Editing an antibody Fv against adenylosuccinate synthetase

The target is adenylosuccinate synthetase from Amniota, possibly a single domain of it: MTLTNVVLCSLALTKLDILDVLDEIKIGVAYKLGGKRIPYFPANQEILQKVEVEYETMPGWKTDTTGARKWEDLPPKAQNYIRCVENHVGVPVKWVGVGKSRESMIQLF

The starting binder is an antibody Fv: VH: QVHLEESGGGLVKPGGSLRLSCVASGFNFRVHDMSWIRQAPGKGLEWLSYIYYSGSPASNADSMKGRFTISRDNARSSLYLQVHSLRVEDTAVYYCARLMYYFNGNSGVFDHWGQGTLVTVSS VL: QSALTQPPSASGTPGQRVTISCSGSSSNIGAYDVHWYQQLPGTAPKLLIYSNNRRPSGVPDRFSGSRSGTSASLAISGLRSEDEADYYCAAAGEKINSWVFGTGTKVTVL

Structure prediction before any mutation:
Amino acid sequence: MTLTNVVLCSLALTKLDILDVLDEIKIGVAYKLGGKRIPYFPANQEILQKVEVEYETMPGWKTDTTGARKWEDLPPKAQNYIRCVENHVGVPVKWVGVGKSRESMIQLF
Amino acid sequence: QVHLEESGGGLVKPGGSLRLSCVASGFNFRVHDMSWIRQAPGKGLEWLSYIYYSGSPASNADSMKGRFTISRDNARSSLYLQVHSLRVEDTAVYYCARLMYYFNGNSGVFDHWGQGTLVTVSS
Amino acid sequence: QSALTQPPSASGTPGQRVTISCSGSSSNIGAYDVHWYQQLPGTAPKLLIYSNNRRPSGVPDRFSGSRSGTSASLAISGLRSEDEADYYCAAAGEKINSWVFGTGTKVTVL
């Protein structure tokens, strides 16, 4: 009986620190065809040539995050970025990486 | 479409308690932070409390002093506010609101609100 | 947390421009984006402007916002009778995961 699959996928959002130096961050938020958003990336090759990516641009946080070890250490724009990713993807982010080591993984819940 | 429906308001005496509920539909409730906001008659909006989408952490306005407890049940797409030790000045319409985060912003936005539930505290 | 300061009222005739100020501090508006909510009589608030100057779908372009320093402003150009409502600014507060609303401005169309 598969009444529920209560296993919630969660994300590890790694290498957040590579964004630290950017003045602006461009995020692909949708695919467009003929100026109208489409719900998925098409498989048809003729249609693929016409697909555009809709970008949103945000100001970068321009703050060194590599020393952050808990949520509260992250700049407000980085916190907002993470929340926005969760809303867009529909899956909670459990881990945030700000470096290469295990110590630089921030657990959020 | 996104819908939030509050309930549980009513007439209560000072010192009493109520449990307010908010049922959500039309969106993935379990990935949205939520808040309660109130409005006393003829007055402005006052933020009361916030809860993270997984249920913890939560925060309250300092003025609540632990009298209000926010909680959620993601399986039922429901948000709650337990209110204790009610005073006449707690008379207000109580709104639940969904938080939304936008890439070009730096804080959450209350992008959808319920119609509100009236709590009247009177002896 | 003290409320953000707004004028209690503003008025104009149809077609005119009305502006509403919102004053805060370095710990709220100085650090965080400002959002605006419209509350028509007898209804719940509705998001009008987010992230200082962005309009959600369905909000006409005669509504605009700005933020500078510890202050923000909402402008309504081409004022119409249906704009008669209460308007609230909001921003994140000093404490983590907290918000503060403005005192509200009643806009009257003369």

HC and LC mark the binder's heavy and light chains, and numbering is sequential along each chain shown. The site centres on a helical stretch of the target that includes Asn80, Arg83, Cys84, Glu86 and Asn87, flanked by strand residues Ile27 and Val29 and a loop from Gly90 to Val93. The HC loops supply most of the starting interface. All structures and outcomes here come from computed predictions, and no affinity has been measured.

1. Q: What does HC p.Phe103Trp, in CDR-H3, do to the starting design? A: The mutant is a better predicted binder and becomes the working design. Phenylalanine lies against target Ile27, Val29, Tyr81, Cys84 and Val85. Tryptophan keeps these contacts and also reaches target Glu56 and Met58, so its larger ring probably fills this mostly hydrophobic patch between helix and strands more completely.

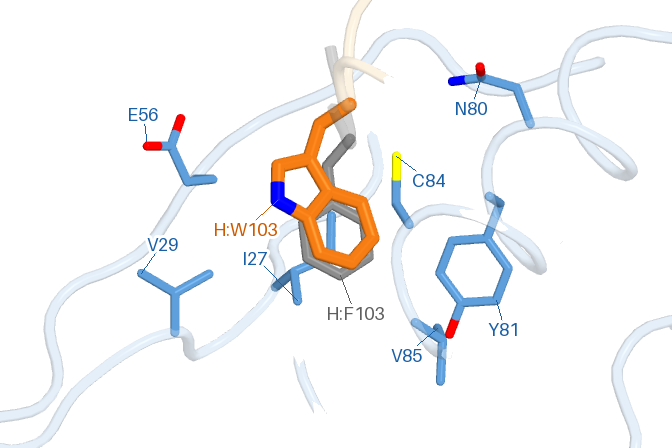
HC p.Phe103Trp is shown with the old side chain in gray, the new one in orange, and target residues including Ile27, Val29, Glu56 and Cys84 in blue. Throughout, dashed lines are the polar contacts of just the one model drawn; the discussion ignores those that don't recur across predictions.

2. Q: How does HC p.Tyr101Ser, in the same loop, fare? A: It scores far below the working design and is dropped. The tyrosine rests against target Arg83, whereas the serine mutant cannot be placed reliably on the target. Losing the ring's broad surface against the helix is a plausible cause.

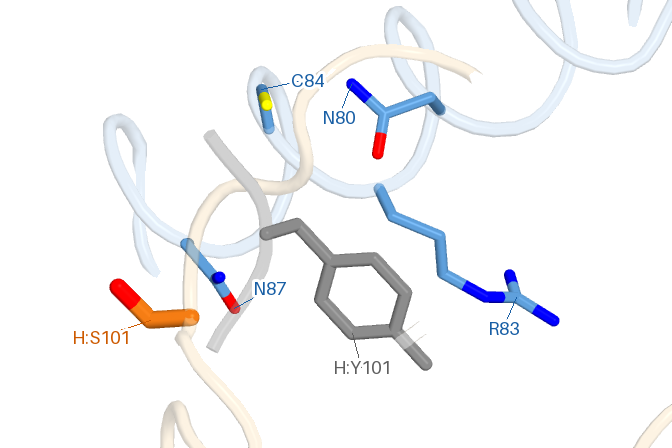
HC p.Tyr101Ser is laid onto the earlier design's pose, beside target Asn80, Arg83, Cys84 and Asn87.

3. Q: What follows from HC p.Trp103His? A: The predicted effect is strongly negative, and tryptophan stays. Its contacts run from target Ile27 and Met58 across to Cys84 and Val85, while histidine yields no dependable model of the complex. A smaller, more polar ring seems a poor match for this patch.

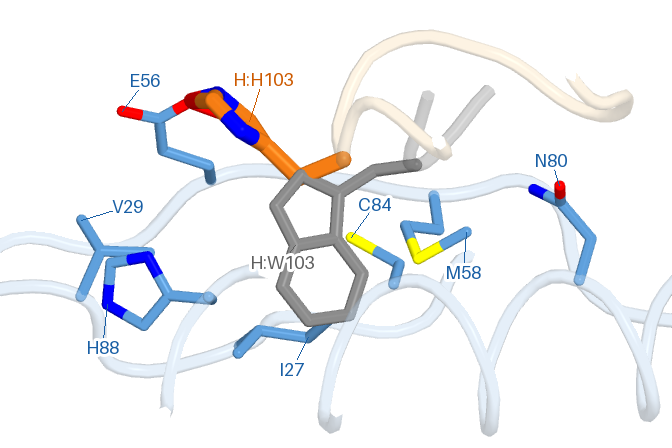
HC p.Trp103His appears among target residues including Ile27, Val29, Met58 and Cys84.

4. Q: What about HC p.Tyr53Lys, in CDR-H2? A: This mutant is expected to be a stronger binder, and the edit joins HC Trp103 in the working design. Tyrosine leans on target Glu86 and Pro92. Lysine gives up Pro92 but forms a salt bridge with Glu86, touches Phe109 and hydrogen-bonds to the Val93 backbone. Pairing opposite charges probably helps, though neighbours adjust too: HC Tyr50 gains a hydrogen bond to target Arg83, while HC Tyr52 loses contact with that arginine.

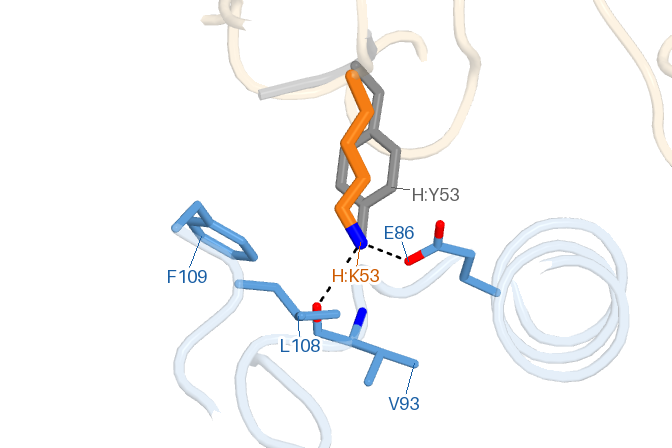
HC p.Tyr53Lys is shown with target Glu86, Val93, Leu108 and Phe109, with the old binder laid onto the new pose.

5. Q: How does HC p.Trp103Met compare? A: It is a poorer predicted binder and is set aside. In the current working design, tryptophan meets target Ile27, Glu56, Tyr81, Cys84, Val85 and His88. Methionine adds Met58 but loses Tyr81, Val85 and His88, and the binder moves. A flexible hydrophobic chain appears to be only a partial substitute for the broad ring.

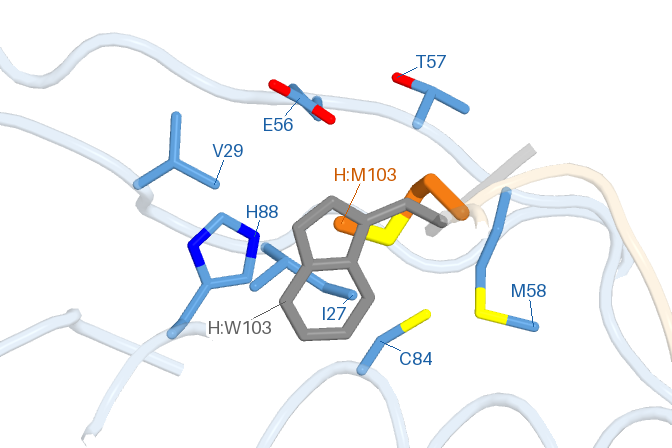
HC p.Trp103Met is drawn with target residues including Ile27, Glu56, Met58, Cys84 and His88.

6. Q: What is the effect of HC p.Asn28Val, in CDR-H1? A: The mutant scores about level with the working design, which stays as it is. Asparagine's hydrogen bond to the backbone of target Gly90 gives way to a nonpolar contact with the same residue, suggesting that the bond is dispensable.

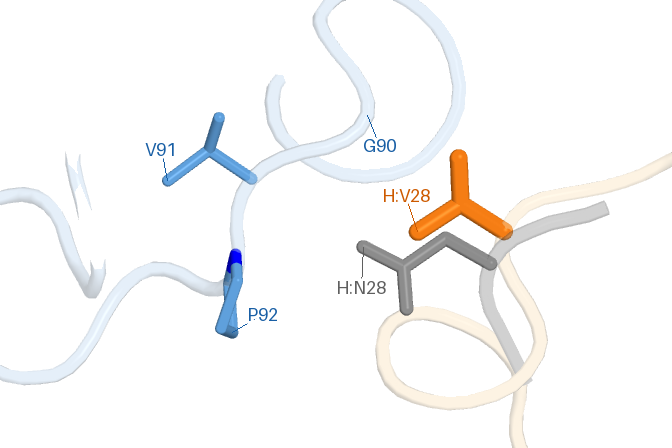
HC p.Asn28Val is shown beside target Gly90, Val91 and Pro92.

7. Q: What happens with HC p.Tyr101Phe? A: The edit is predicted to be tolerated, with no clear gain, and is not kept. Phenylalanine preserves the contact with target Arg83 and the hydrogen bond from its own backbone to Asn87, and also touches Cys84. HC Tyr50 loses its bond to Arg83. Taken with the serine mutant, this suggests that the ring matters more than the hydroxyl.

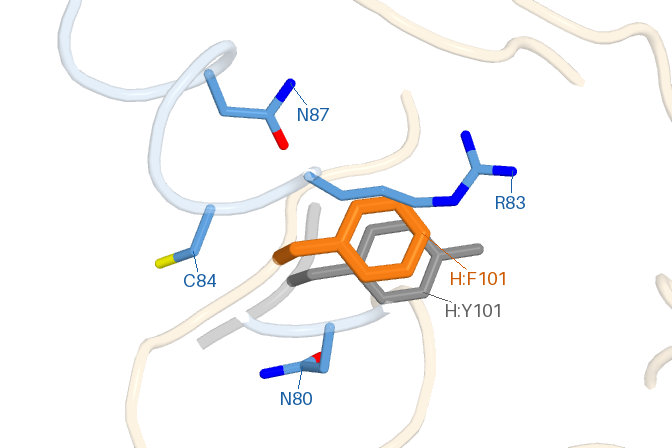
HC p.Tyr101Phe appears alongside target Asn80, Arg83, Cys84 and Asn87.

8. Q: Where does HC p.Val31Tyr, in CDR-H1, leave the design? A: The predicted effect is neutral, and valine stays. Valine nestles against target Glu86, Gly90, Val91 and Pro92, with its backbone hydrogen-bonded to Asn87. Tyrosine retains only Gly90 as the binder repositions. New contacts from HC Tyr52 to target Arg83 and Glu86 may offset the losses.

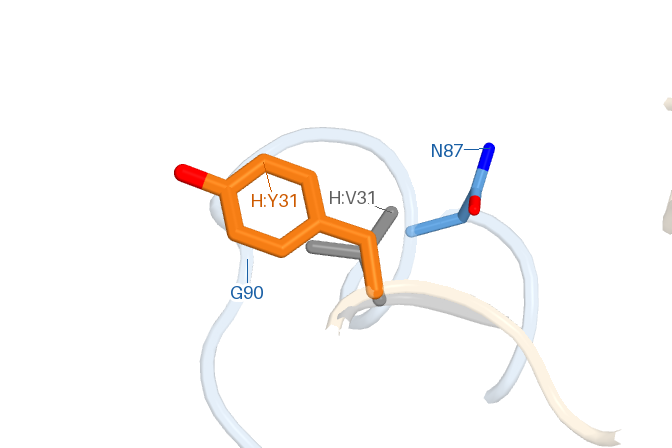
HC p.Val31Tyr is shown near target Asn87 and Gly90, with the old binder laid onto the new pose.

9. Q: How does the design respond to HC p.Trp103Gln? A: The mutant is expected to be a much weaker binder and is discarded. Where tryptophan spans the patch from target Ile27 to His88, glutamine gives no trustworthy binding arrangement. Its polar amide presumably cannot replace a large nonpolar face.

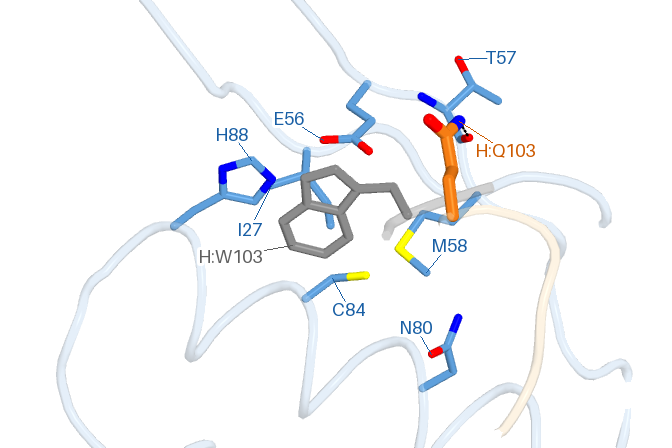
HC p.Trp103Gln is drawn among target residues including Ile27, Glu56, Cys84 and His88.

10. Q: What comes of HC p.Asp33Gln, in CDR-H1? A: It scores about the same as the working design, which keeps aspartate. The salt bridge to target Arg83 disappears, and glutamine only grazes Arg83 and Glu86. HC Val31 and His32 also lose interactions with target Asn87. Compensation may come from HC Tyr52, which gains a hydrogen bond to target Glu86 and a contact with Phe109.

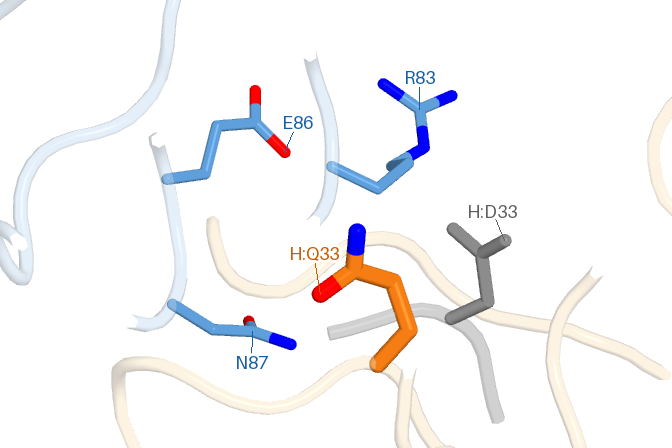
HC p.Asp33Gln is shown with target Arg83, Glu86 and Asn87.

11. Q: What does HC p.Trp103Pro do? A: It is predicted to be severely damaging and is not adopted. Of tryptophan's target partners, proline keeps only Glu56 and Cys84, and the binder settles differently. Proline is probably too small to cover the patch, and its constrained backbone may also disturb the loop.

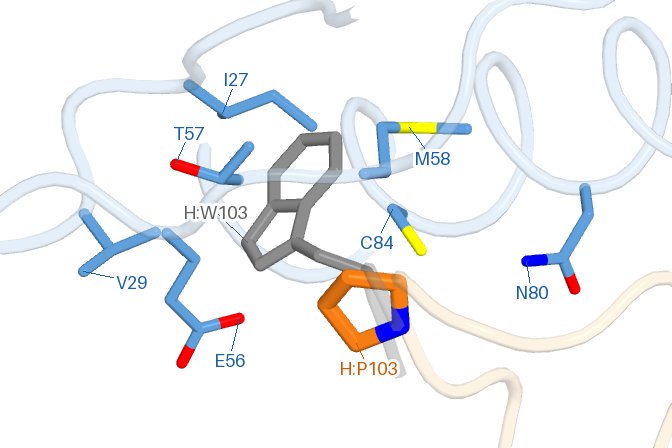
HC p.Trp103Pro appears with target residues including Ile27, Glu56, Met58 and Cys84.

12. Q: How does HC p.Met100Phe, in CDR-H3, fare? A: It scores far above the working design and is carried forward with HC Lys53 and Trp103. Methionine touches target Asn87 alone, whereas phenylalanine lies against His88 as well. HC Tyr101 gains contacts with target Asn80 and Cys84, although the backbones of HC Tyr102 and Gly105 lose hydrogen bonds to Asn80. The flat ring may seat the loop more snugly against this end of the helix.

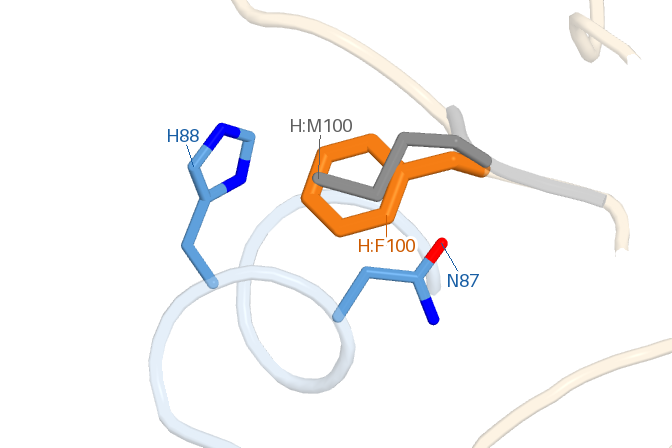
HC p.Met100Phe is shown beside target Asn87 and His88.

13. Q: What is the effect of HC p.Asp33Thr? A: The mutant is a far poorer predicted binder, so aspartate stays. Threonine loses the salt bridge and scarcely reaches target Arg83, and the HC Val31 backbone loses its bond to Asn87. Glutamine loses these too yet is tolerated, so the losses alone do not explain the result. Threonine's short, branched shape may matter, as may the changed background, which now contains HC Phe100.

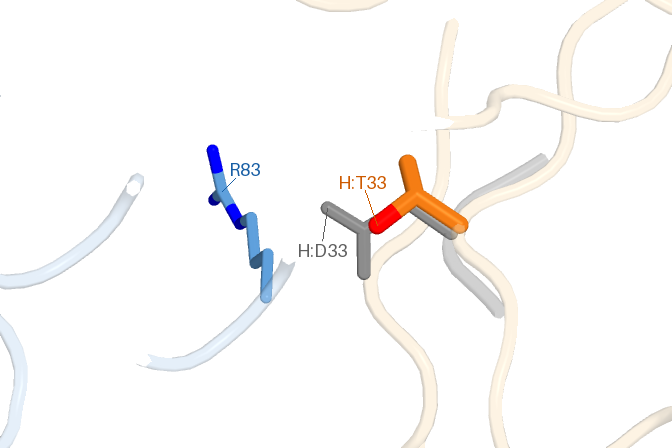
HC p.Asp33Thr is drawn next to target Arg83.

14. Q: What happens with HC p.Phe100Gly? A: The predicted effect is large and negative, and phenylalanine is retained. With no side chain, glycine loses target His88 and only brushes Asn87, while HC Val31 and His32 also let go of Asn87. Backbone bonds to target Asn80 return without rescuing the mutant. Bulk here seems to support the whole cluster around Asn87.

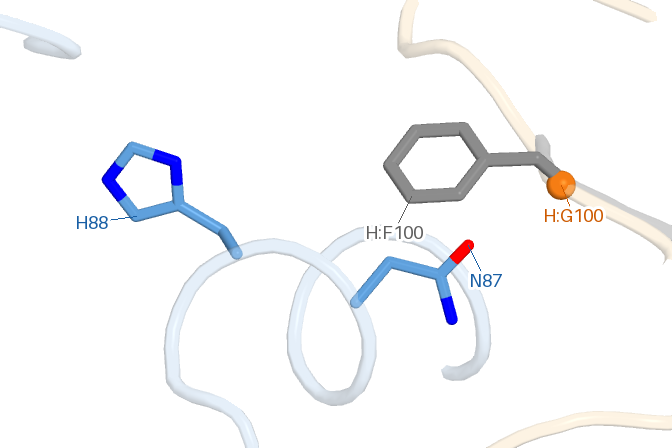
HC p.Phe100Gly is shown with target Asn87 and His88.

15. Q: How does HC p.Trp103Arg compare? A: It is expected to be a far weaker binder and is left behind. Tryptophan now touches target Ile27, Val29, Glu56, Met58 and Cys84 and hydrogen-bonds to His88. Arginine engages only Glu56, forming a salt bridge, and the binder changes position. The charge pair apparently cannot repay the lost hydrophobic contact.

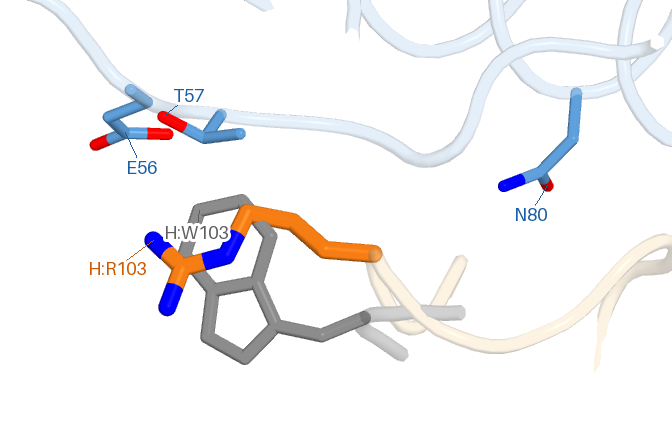
HC p.Trp103Arg appears with target Glu56, Thr57 and Asn80, with the old binder laid onto the new pose.

16. Q: What about HC p.Leu99Ile, in CDR-H3? A: Predicted binding is essentially unchanged, and leucine stays. Both side chains make only marginal contact with target Asn87, which probably explains why exchanging these similar residues matters little.

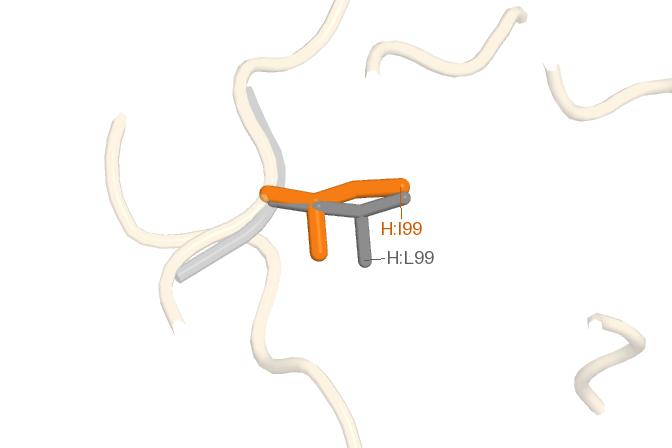
HC p.Leu99Ile is shown with no target residue close enough to be drawn.

The best design overall is mutant 12, which combines HC p.Phe103Trp, p.Tyr53Lys and p.Met100Phe. It scores far above the starting design, and its interface is predicted with confidence.

Its sequence is: VH: QVHLEESGGGLVKPGGSLRLSCVASGFNFRVHDMSWIRQAPGKGLEWLSYIYKSGSPASNADSMKGRFTISRDNARSSLYLQVHSLRVEDTAVYYCARLFYYWNGNSGVFDHWGQGTLVTVSS VL: QSALTQPPSASGTPGQRVTISCSGSSSNIGAYDVHWYQQLPGTAPKLLIYSNNRRPSGVPDRFSGSRSGTSASLAISGLRSEDEADYYCAAAGEKINSWVFGTGTKVTVL

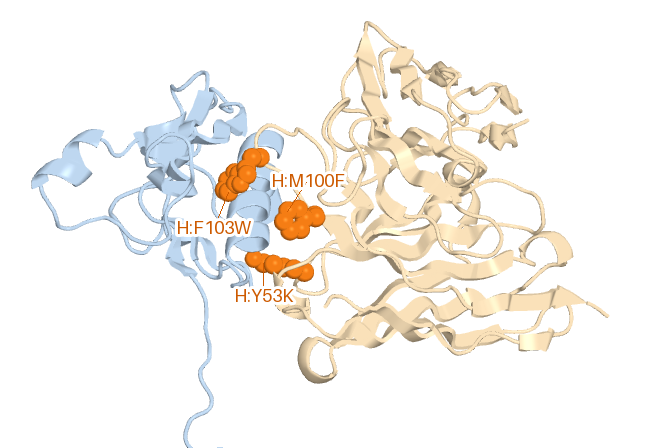
The whole final complex is shown with the target in pale blue, the binder in pale orange and the side chains that differ from the start as orange spheres.

Against this target, the predictions favor an aromatic CDR-H3 with charged partners nearby. HC position 103 does best with tryptophan, covering the patch around target Ile27, Val29, Met58 and Cys84. HC position 100 does best with phenylalanine against target Asn87 and His88, and HC position 101 accepts either tyrosine or phenylalanine along Arg83 and Cys84. HC Lys53 complements target Glu86, and HC Asp33 pairs with target Arg83, although glutamine is tolerated there in an earlier background.

The predictions argue against smaller, polar or charged replacements for HC Trp103, even one that gains a salt bridge. They also disfavor stripping the rings from HC positions 100 and 101, or placing threonine at HC position 33. HC positions 28, 31 and 99 look more permissive, though each is tested with only a single edit.